# Side-chain choices in a minibinder for NrdR

A helical phenylalanine of NrdR, a transcriptional repressor from Gloeobacter violaceus, lay at the heart of the site, where two helices of a 64-residue minibinder closed around its ring. All the structures and binding effects described here were computed, and none was measured.

Target sequence: MLCPFCSYSDNRVLESRLAEEGESVRRRRECKQCRRRFTTYERIEFVPTVVIKRNGRREAFDRSKVLRGVMIACEKTDVPAELIEQLVDDLQAELQQRSSREVTSAEIGEMVLALLKPLNEVAYVRFASVYRKFKGVADFVSELQTFEANAELDSLKARLERLAAAHDQSAD

Starting binder sequence: SLKRIRRLKRIFKILLKLTSSKKEKRILRLLISTASFQIKNPDAEFYIGGETDEEFRERKRREQ

Structure prediction before any mutation:
């Protein structure tokens, strides 16, 4: 911290106290070179999380957007609203713990999916279908395999893929 | 595209009628529900995404 009078970089703290209703620490300092005294305030830096969209645009993280998306994915499921709120609070807390203030929309999507997975299978797969832009049978079945992998699911996948291929040929 | 997802939903419904497996019926109902949800909510805009102006112009160029 540079002295405001002589730009010397070293000083000693004479006194510290809480200020601004505990939101800052006020310190009285003395420059070790010029012996002049000055006051500093130390505050927690709250840097907004910036979301880097798939298109490269930057937006501030918006808790309400995520909340709305999770609520829609949970429609007609038995997930209580309180757990949805807690999911979004847990997401926001994790973003605040990160060293980087920038996060991709892909990372946020993966974080939401990780939180939804133990909560409700239907909500998880719904959210994944939109977030990962499912296009074919393999996408749908791959997500279900994260909950249970078995021969029946593999067999079903193969039959659905054959039906989809036959349907595409006749549609041409 | 939504046309492809609607096609998949029909295929899921056809196989739902043909299968006798209780497990397969459960899976197919979930796939149908998911496809329906994806059709109703085609974009990620309701939480973190959306088509940019650039992506819109690119799509329109490709469609011409």

That phenylalanine was target Phe140. Binder helices 1 and 2 covered it and the helix bearing target Leu156 and Leu160, while helices 3 and 4 reached toward target Phe127 and Arg57. Each trial made one or two replacements in the incumbent, the best design up to that point.

## The charged borders of helices 1 and 2

Trial 1 combined S21H, in the loop before helix 2, with R26N, within that helix, and was expected to leave affinity about the same. Binder Ser21 had only grazed target Glu152, whereas Arg26 had formed a salt bridge with target Glu121. Neither new residue held a steady contact, which suggested that the bridge was dispensable, as ion pairs competing with water often are. The starting design remained the incumbent.

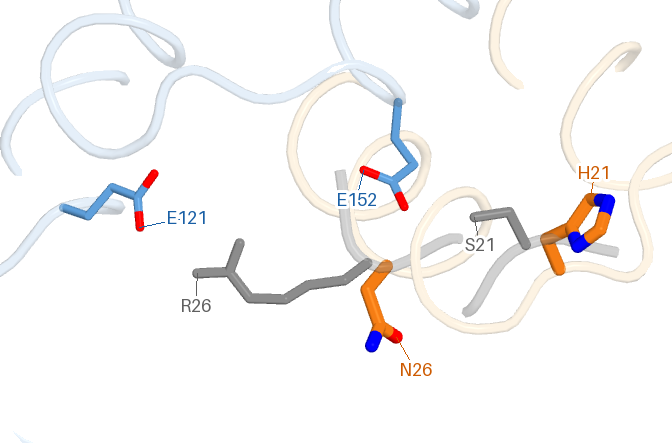
S21H and R26N beside target Glu121 and Glu152, with old side chains in gray, new ones in orange and target residues in blue. The close-ups each come from a single predicted structure, whose polar contacts are dashed; the description keeps to bonds found in a majority of the models.

Trial 2, R7H in helix 1, also made little difference to predicted affinity and was not kept. Like the arginine, the histidine rested against target His167, but it met target Asp168 with a hydrogen bond instead of a salt bridge. One polar interaction may have stood in for the other.

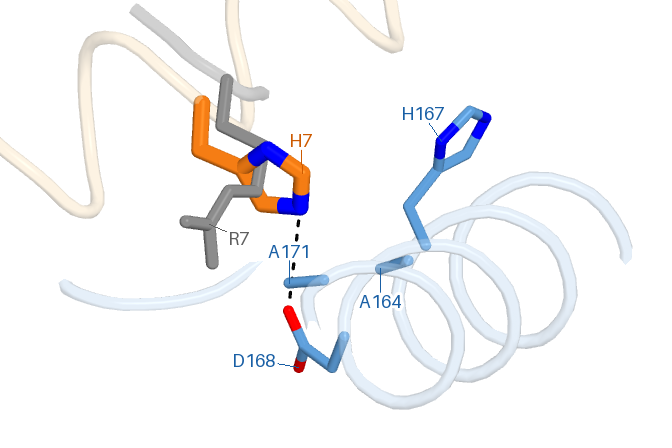
R7H near target Ala164, His167 and Asp168.

## The end of helix 2 and helix 3

Trial 3 paired Q38N in helix 2 with I48R in helix 3, a combination expected to reduce affinity. Binder Gln38 had lain against target Ser129 and Phe134 and hydrogen-bonded to their backbone; the shorter asparagine bonded only to Ser129. Binder Ile48 had nestled against target Ser105 and Ile108, while arginine merely brushed target Lys53. Either shorter reach or lost nonpolar contact could have been responsible, and both replacements were dropped.

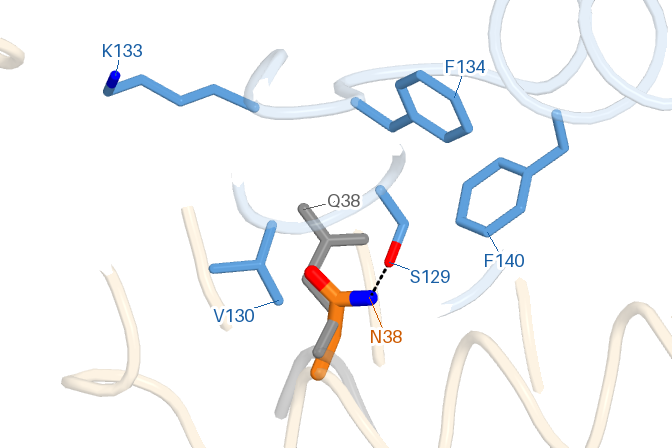
Q38N among target Ser129, Phe134 and Phe140.

In trial 4, L15A in helix 1 and Q38M in helix 2 were together expected to enhance affinity. Methionine gave up the glutamine's hydrogen bonds but stayed against target Ser129 and Phe134 and also reached Phe140. Its flexible, nonpolar chain plausibly suited those aromatic rings. Alanine, meanwhile, surrendered most of the contact that binder Leu15 had made with target Leu156, Arg159, Leu160 and Leu163. Neither replacement could be credited alone, and both entered the new incumbent.

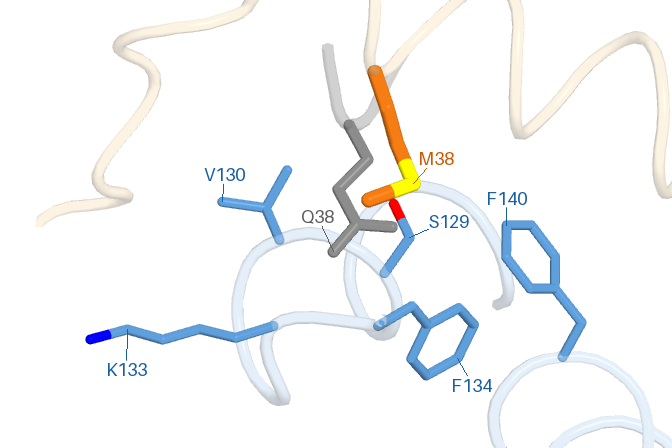
Q38M with target Ser129, Phe134 and Phe140.

Trial 5 introduced I48P in helix 3 and E51M in the following loop, with no appreciable change in expected affinity. In the incumbent's model, binder Ile48 lay against target Ile108, Gly109, Phe127 and Tyr131; proline met only target Ser105. Binder Glu51 had skimmed target Lys53 and Arg57, and methionine skimmed just Lys53. The contacts did not explain why the lost packing was tolerated. The incumbent stood.

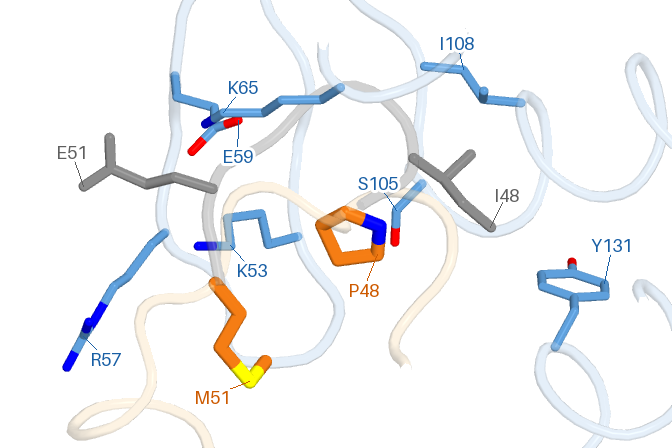
I48P and E51M with target Lys53, Arg57, Ser105, Ile108 and Tyr131.

Trial 6 made the single replacement M38T, which was expected to reduce affinity. Threonine hydrogen-bonded to target Ser129 but lost the methionine's contact with target Phe134 and Phe140. As with asparagine earlier, a short polar side chain seemed a poor substitute for one that reached the aromatic surface. Binder Met38 stayed.

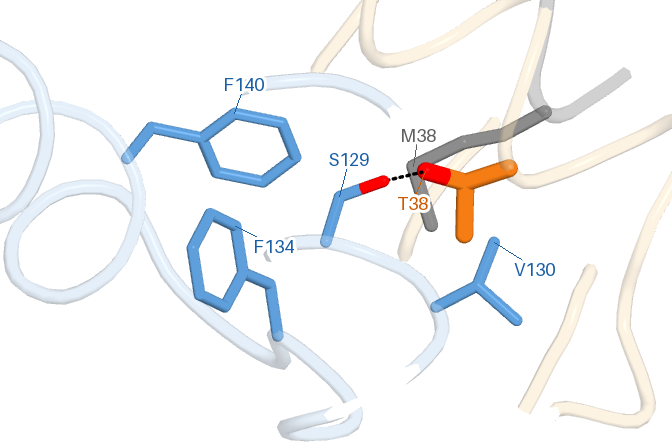
M38T beside target Ser129, Val130, Phe134 and Phe140.

## The helical faces and the outlying helix 4

For trial 7, R4A in helix 1 was joined with T34V in helix 2, and predicted affinity held level. Alanine lost the contact between binder Arg4 and target Lys135. Valine, similar in shape to threonine, preserved the packing against target Val125 and Phe140 and added Arg126. Shape may have mattered more there than the hydroxyl group. Neither replacement was retained.

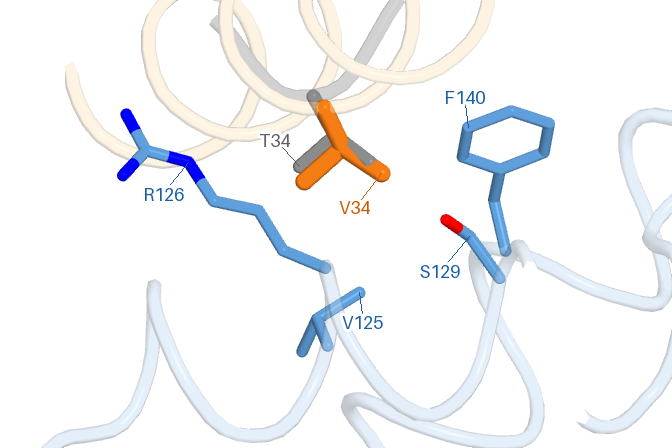
T34V near target Val125, Arg126 and Phe140.

Trial 8 removed a charge from helix 4 through D53N and was expected to be neutral for affinity. Neither the incumbent's aspartate nor the asparagine engaged the target steadily, so there was probably little to gain or lose. Binder Asp53 remained.

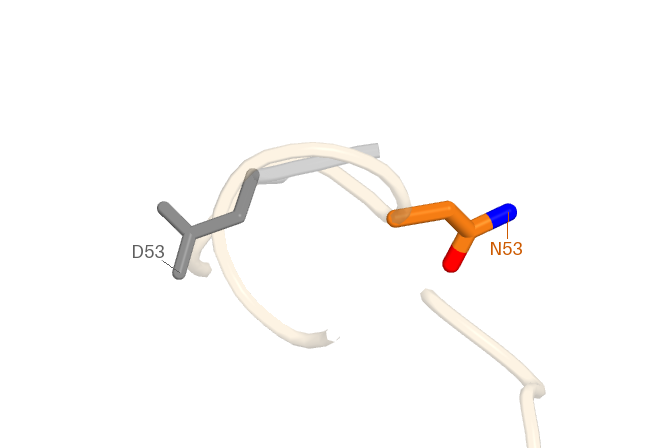
D53N, with the old binder laid onto the new pose and no target residue near enough to draw.

Trial 9 shortened a helix 2 side chain with L31A, leaving expected affinity much as it was. Binder Leu31 had pressed against target Phe140 and Leu144, which alanine scarcely reached. New contacts may have compensated: binder Ile27 met target Leu144, and binder Arg26 formed a salt bridge with target Glu148. The incumbent kept its leucine.

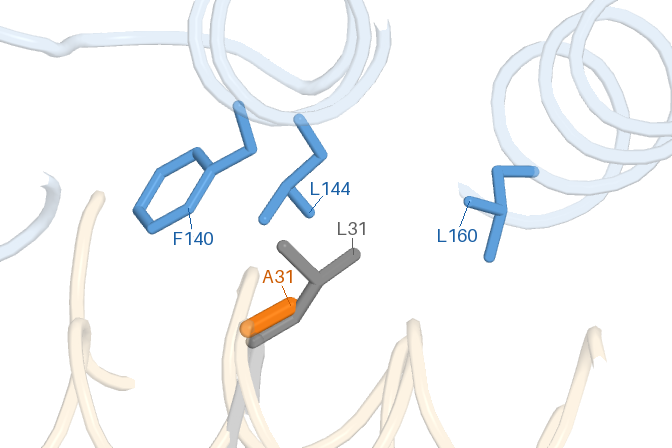
L31A facing target Phe140, Leu144 and Leu160.

Trial 10, I11L in helix 1, was expected neither to enhance nor to reduce affinity, and was set aside. Both isomers lay against target Leu163 and Ala164, although only isoleucine also met His167. This nonpolar patch appeared to accept either branching pattern.

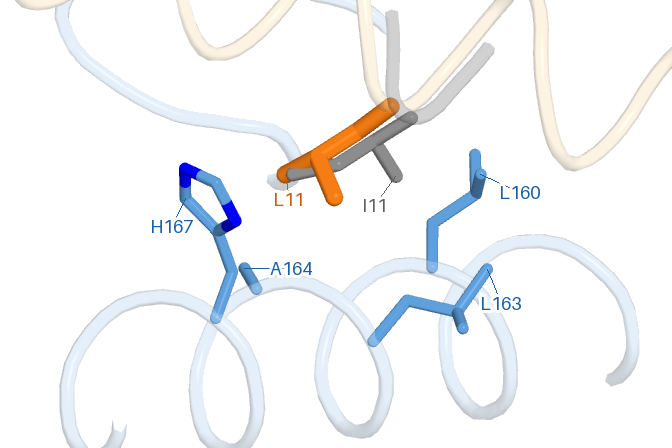
I11L alongside target Leu163, Ala164 and His167.

## The loop after helix 3

Trial 11 placed E51N in the loop. The replacement was expected to enhance affinity and was carried forward. Glutamate had lightly touched target Lys53 and Arg57, and asparagine made similarly faint contact with target Lys53, Arg54, Glu59 and Lys65.

The larger changes lay nearby. Binder Asn41 gained contact with target Ile72, binder Glu45 paired with target Lys133, and binder Tyr47 settled against target Arg68, while binder Phe46 left target Gly69, Ile72 and Phe127. Asparagine can adopt unusual backbone angles, so it may have acted by repositioning this segment.

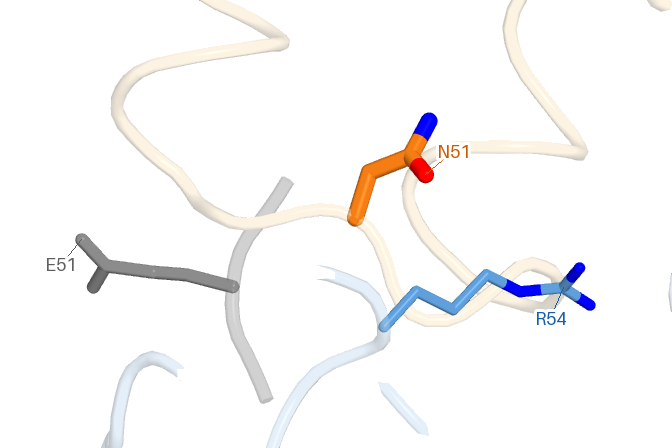
E51N near target Arg54, with the old binder laid onto the new pose.

Trial 12 tried N51W at the same position, and predicted affinity fell. Tryptophan made a backbone hydrogen bond to target Lys53, but the contacts just gained by binder Asn41, Glu45 and Tyr47 disappeared, and binder Phe46 returned to target Gly69 and Ile72. This reversal supported an indirect role for binder Asn51, which was retained.

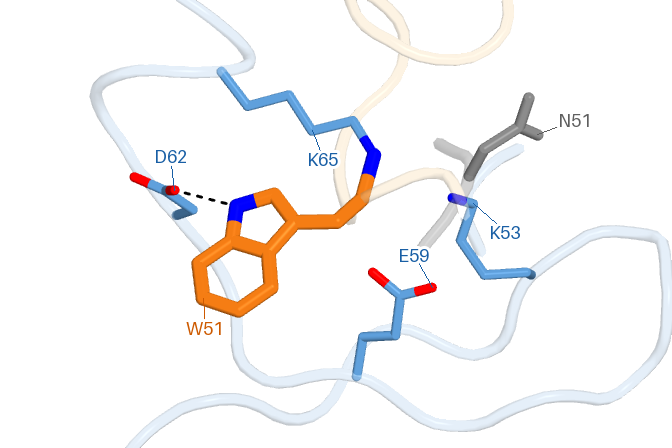
N51W with target Lys53, Glu59 and Lys65, the old binder overlaid on the new pose.

## The nonpolar patches under helices 1 and 2

Trial 13 put L8R into helix 1, where it was expected to reduce affinity. Binder Leu8 had covered target Gly136 and Phe140. Arginine still met Gly136 and hydrogen-bonded to the backbone of target Lys135, but it left Phe140, and binder Met38 lost touch with target Phe134. A charged group was probably a poor partner for this aromatic patch, and the leucine stayed.

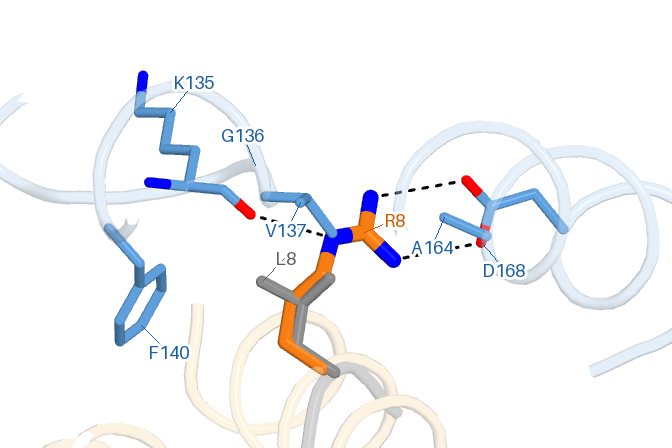
L8R beside target Lys135, Gly136 and Phe140.

Trial 14 combined F37D in helix 2 with E54R in helix 4 and was expected to reduce affinity greatly. Binder Phe37 had rested on target Ile72, Ala73 and Arg126, and binder Glu54 had formed a salt bridge with target Arg57. The variant could not be placed reliably on the target, so its contacts were unknown. Aspartate might have brought charge onto a largely nonpolar patch, and arginine might have repelled target Arg57, but their effects could not be separated. Both were discarded.

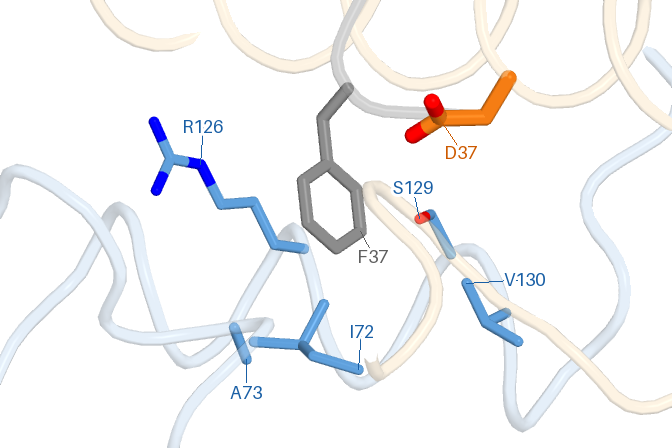
F37D near target Ile72, Ala73 and Arg126, with the variant laid onto the earlier design's pose.

## Helix 3 and its adjoining loop

With N51S in trial 15, the loop was changed again, and affinity was expected to decline. Serine made backbone hydrogen bonds to target Lys53 and Glu59, yet binder Asn41, Glu45 and Tyr47 lost the same contacts as with tryptophan. Because a small and a large residue both fell short, the loop's conformation was a likelier explanation than bulk. Asparagine remained in the incumbent.

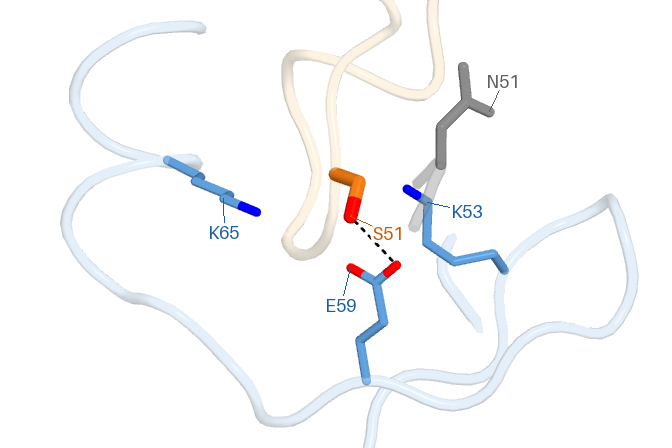
N51S with target Lys53, Glu59 and Lys65, the old binder superposed on the new pose.

Trial 16, I48Y in helix 3, was expected to reduce affinity and was not adopted. By this stage binder Ile48 sat among target Gly69, Phe127, Val130 and Tyr131, of which tyrosine kept only Phe127. The backbone hydrogen bonds from binder Gly49 and Gly50 to target Arg54 also vanished. Since compact proline had been tolerated in an earlier pairing, the large ring may have fitted poorly and displaced the neighboring backbone.

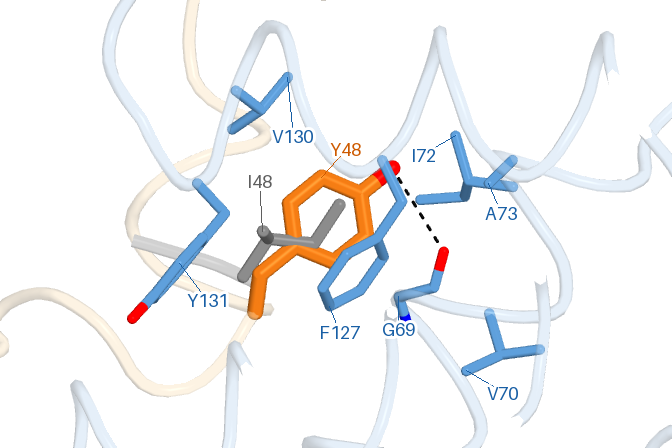
I48Y among target Gly69, Phe127, Val130 and Tyr131.

## The polar flank of helix 2

Trial 17 introduced S33D in helix 2; it was expected to enhance affinity and joined the incumbent. Serine had made only glancing contact with target Arg126, whereas aspartate formed a salt bridge with it. A negative charge facing that arginine was the likely source of the gain, although binder Arg7 also acquired a hydrogen bond to the backbone of target Ala164.

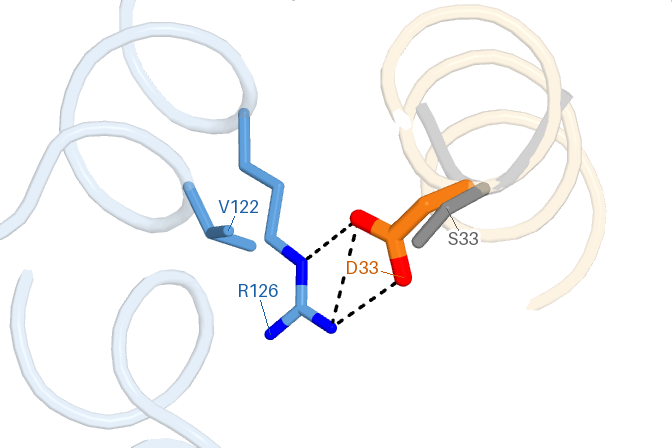
S33D beside target Val122 and Arg126.

## The whole interface

The best design carried L15A, S33D, Q38M and E51N. Its interface was modelled with confidence, and its predicted affinity was far better than that of the starting binder.

Final binder sequence: SLKRIRRLKRIFKIALKLTSSKKEKRILRLLIDTASFMIKNPDAEFYIGGNTDEEFRERKRREQ

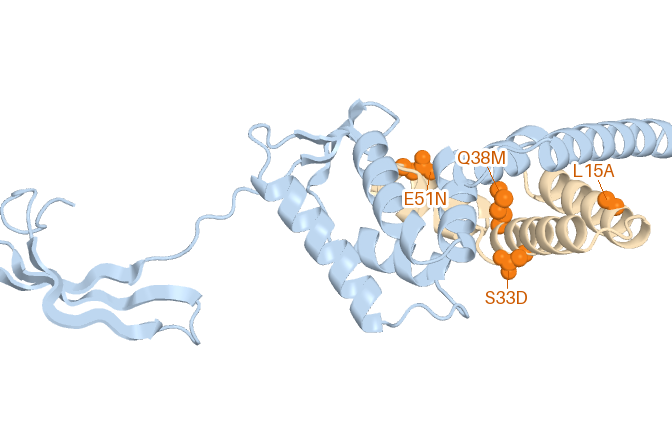
The final complex, with the target in pale blue, the binder in pale orange and side chains that differ from the start as orange spheres.

The predictions favored nonpolar cover for target Phe140 and Phe134, with leucine at binder position 8 and methionine at 38. They also favored aspartate at 33 opposite target Arg126, isoleucine over tyrosine at 48 near target Phe127, and asparagine at 51 in the loop. Binder Phe37 and Glu54 appeared worth preserving, though they were changed only together. Positions 4, 7, 11, 21, 26, 31, 34 and 53 tolerated the replacements tried.

The choices to avoid, by the same predictions, were arginine at 8, short polar residues at 38, bulky residues at 48, tryptophan or serine at 51 and, above all, aspartate at 37 combined with arginine at 54.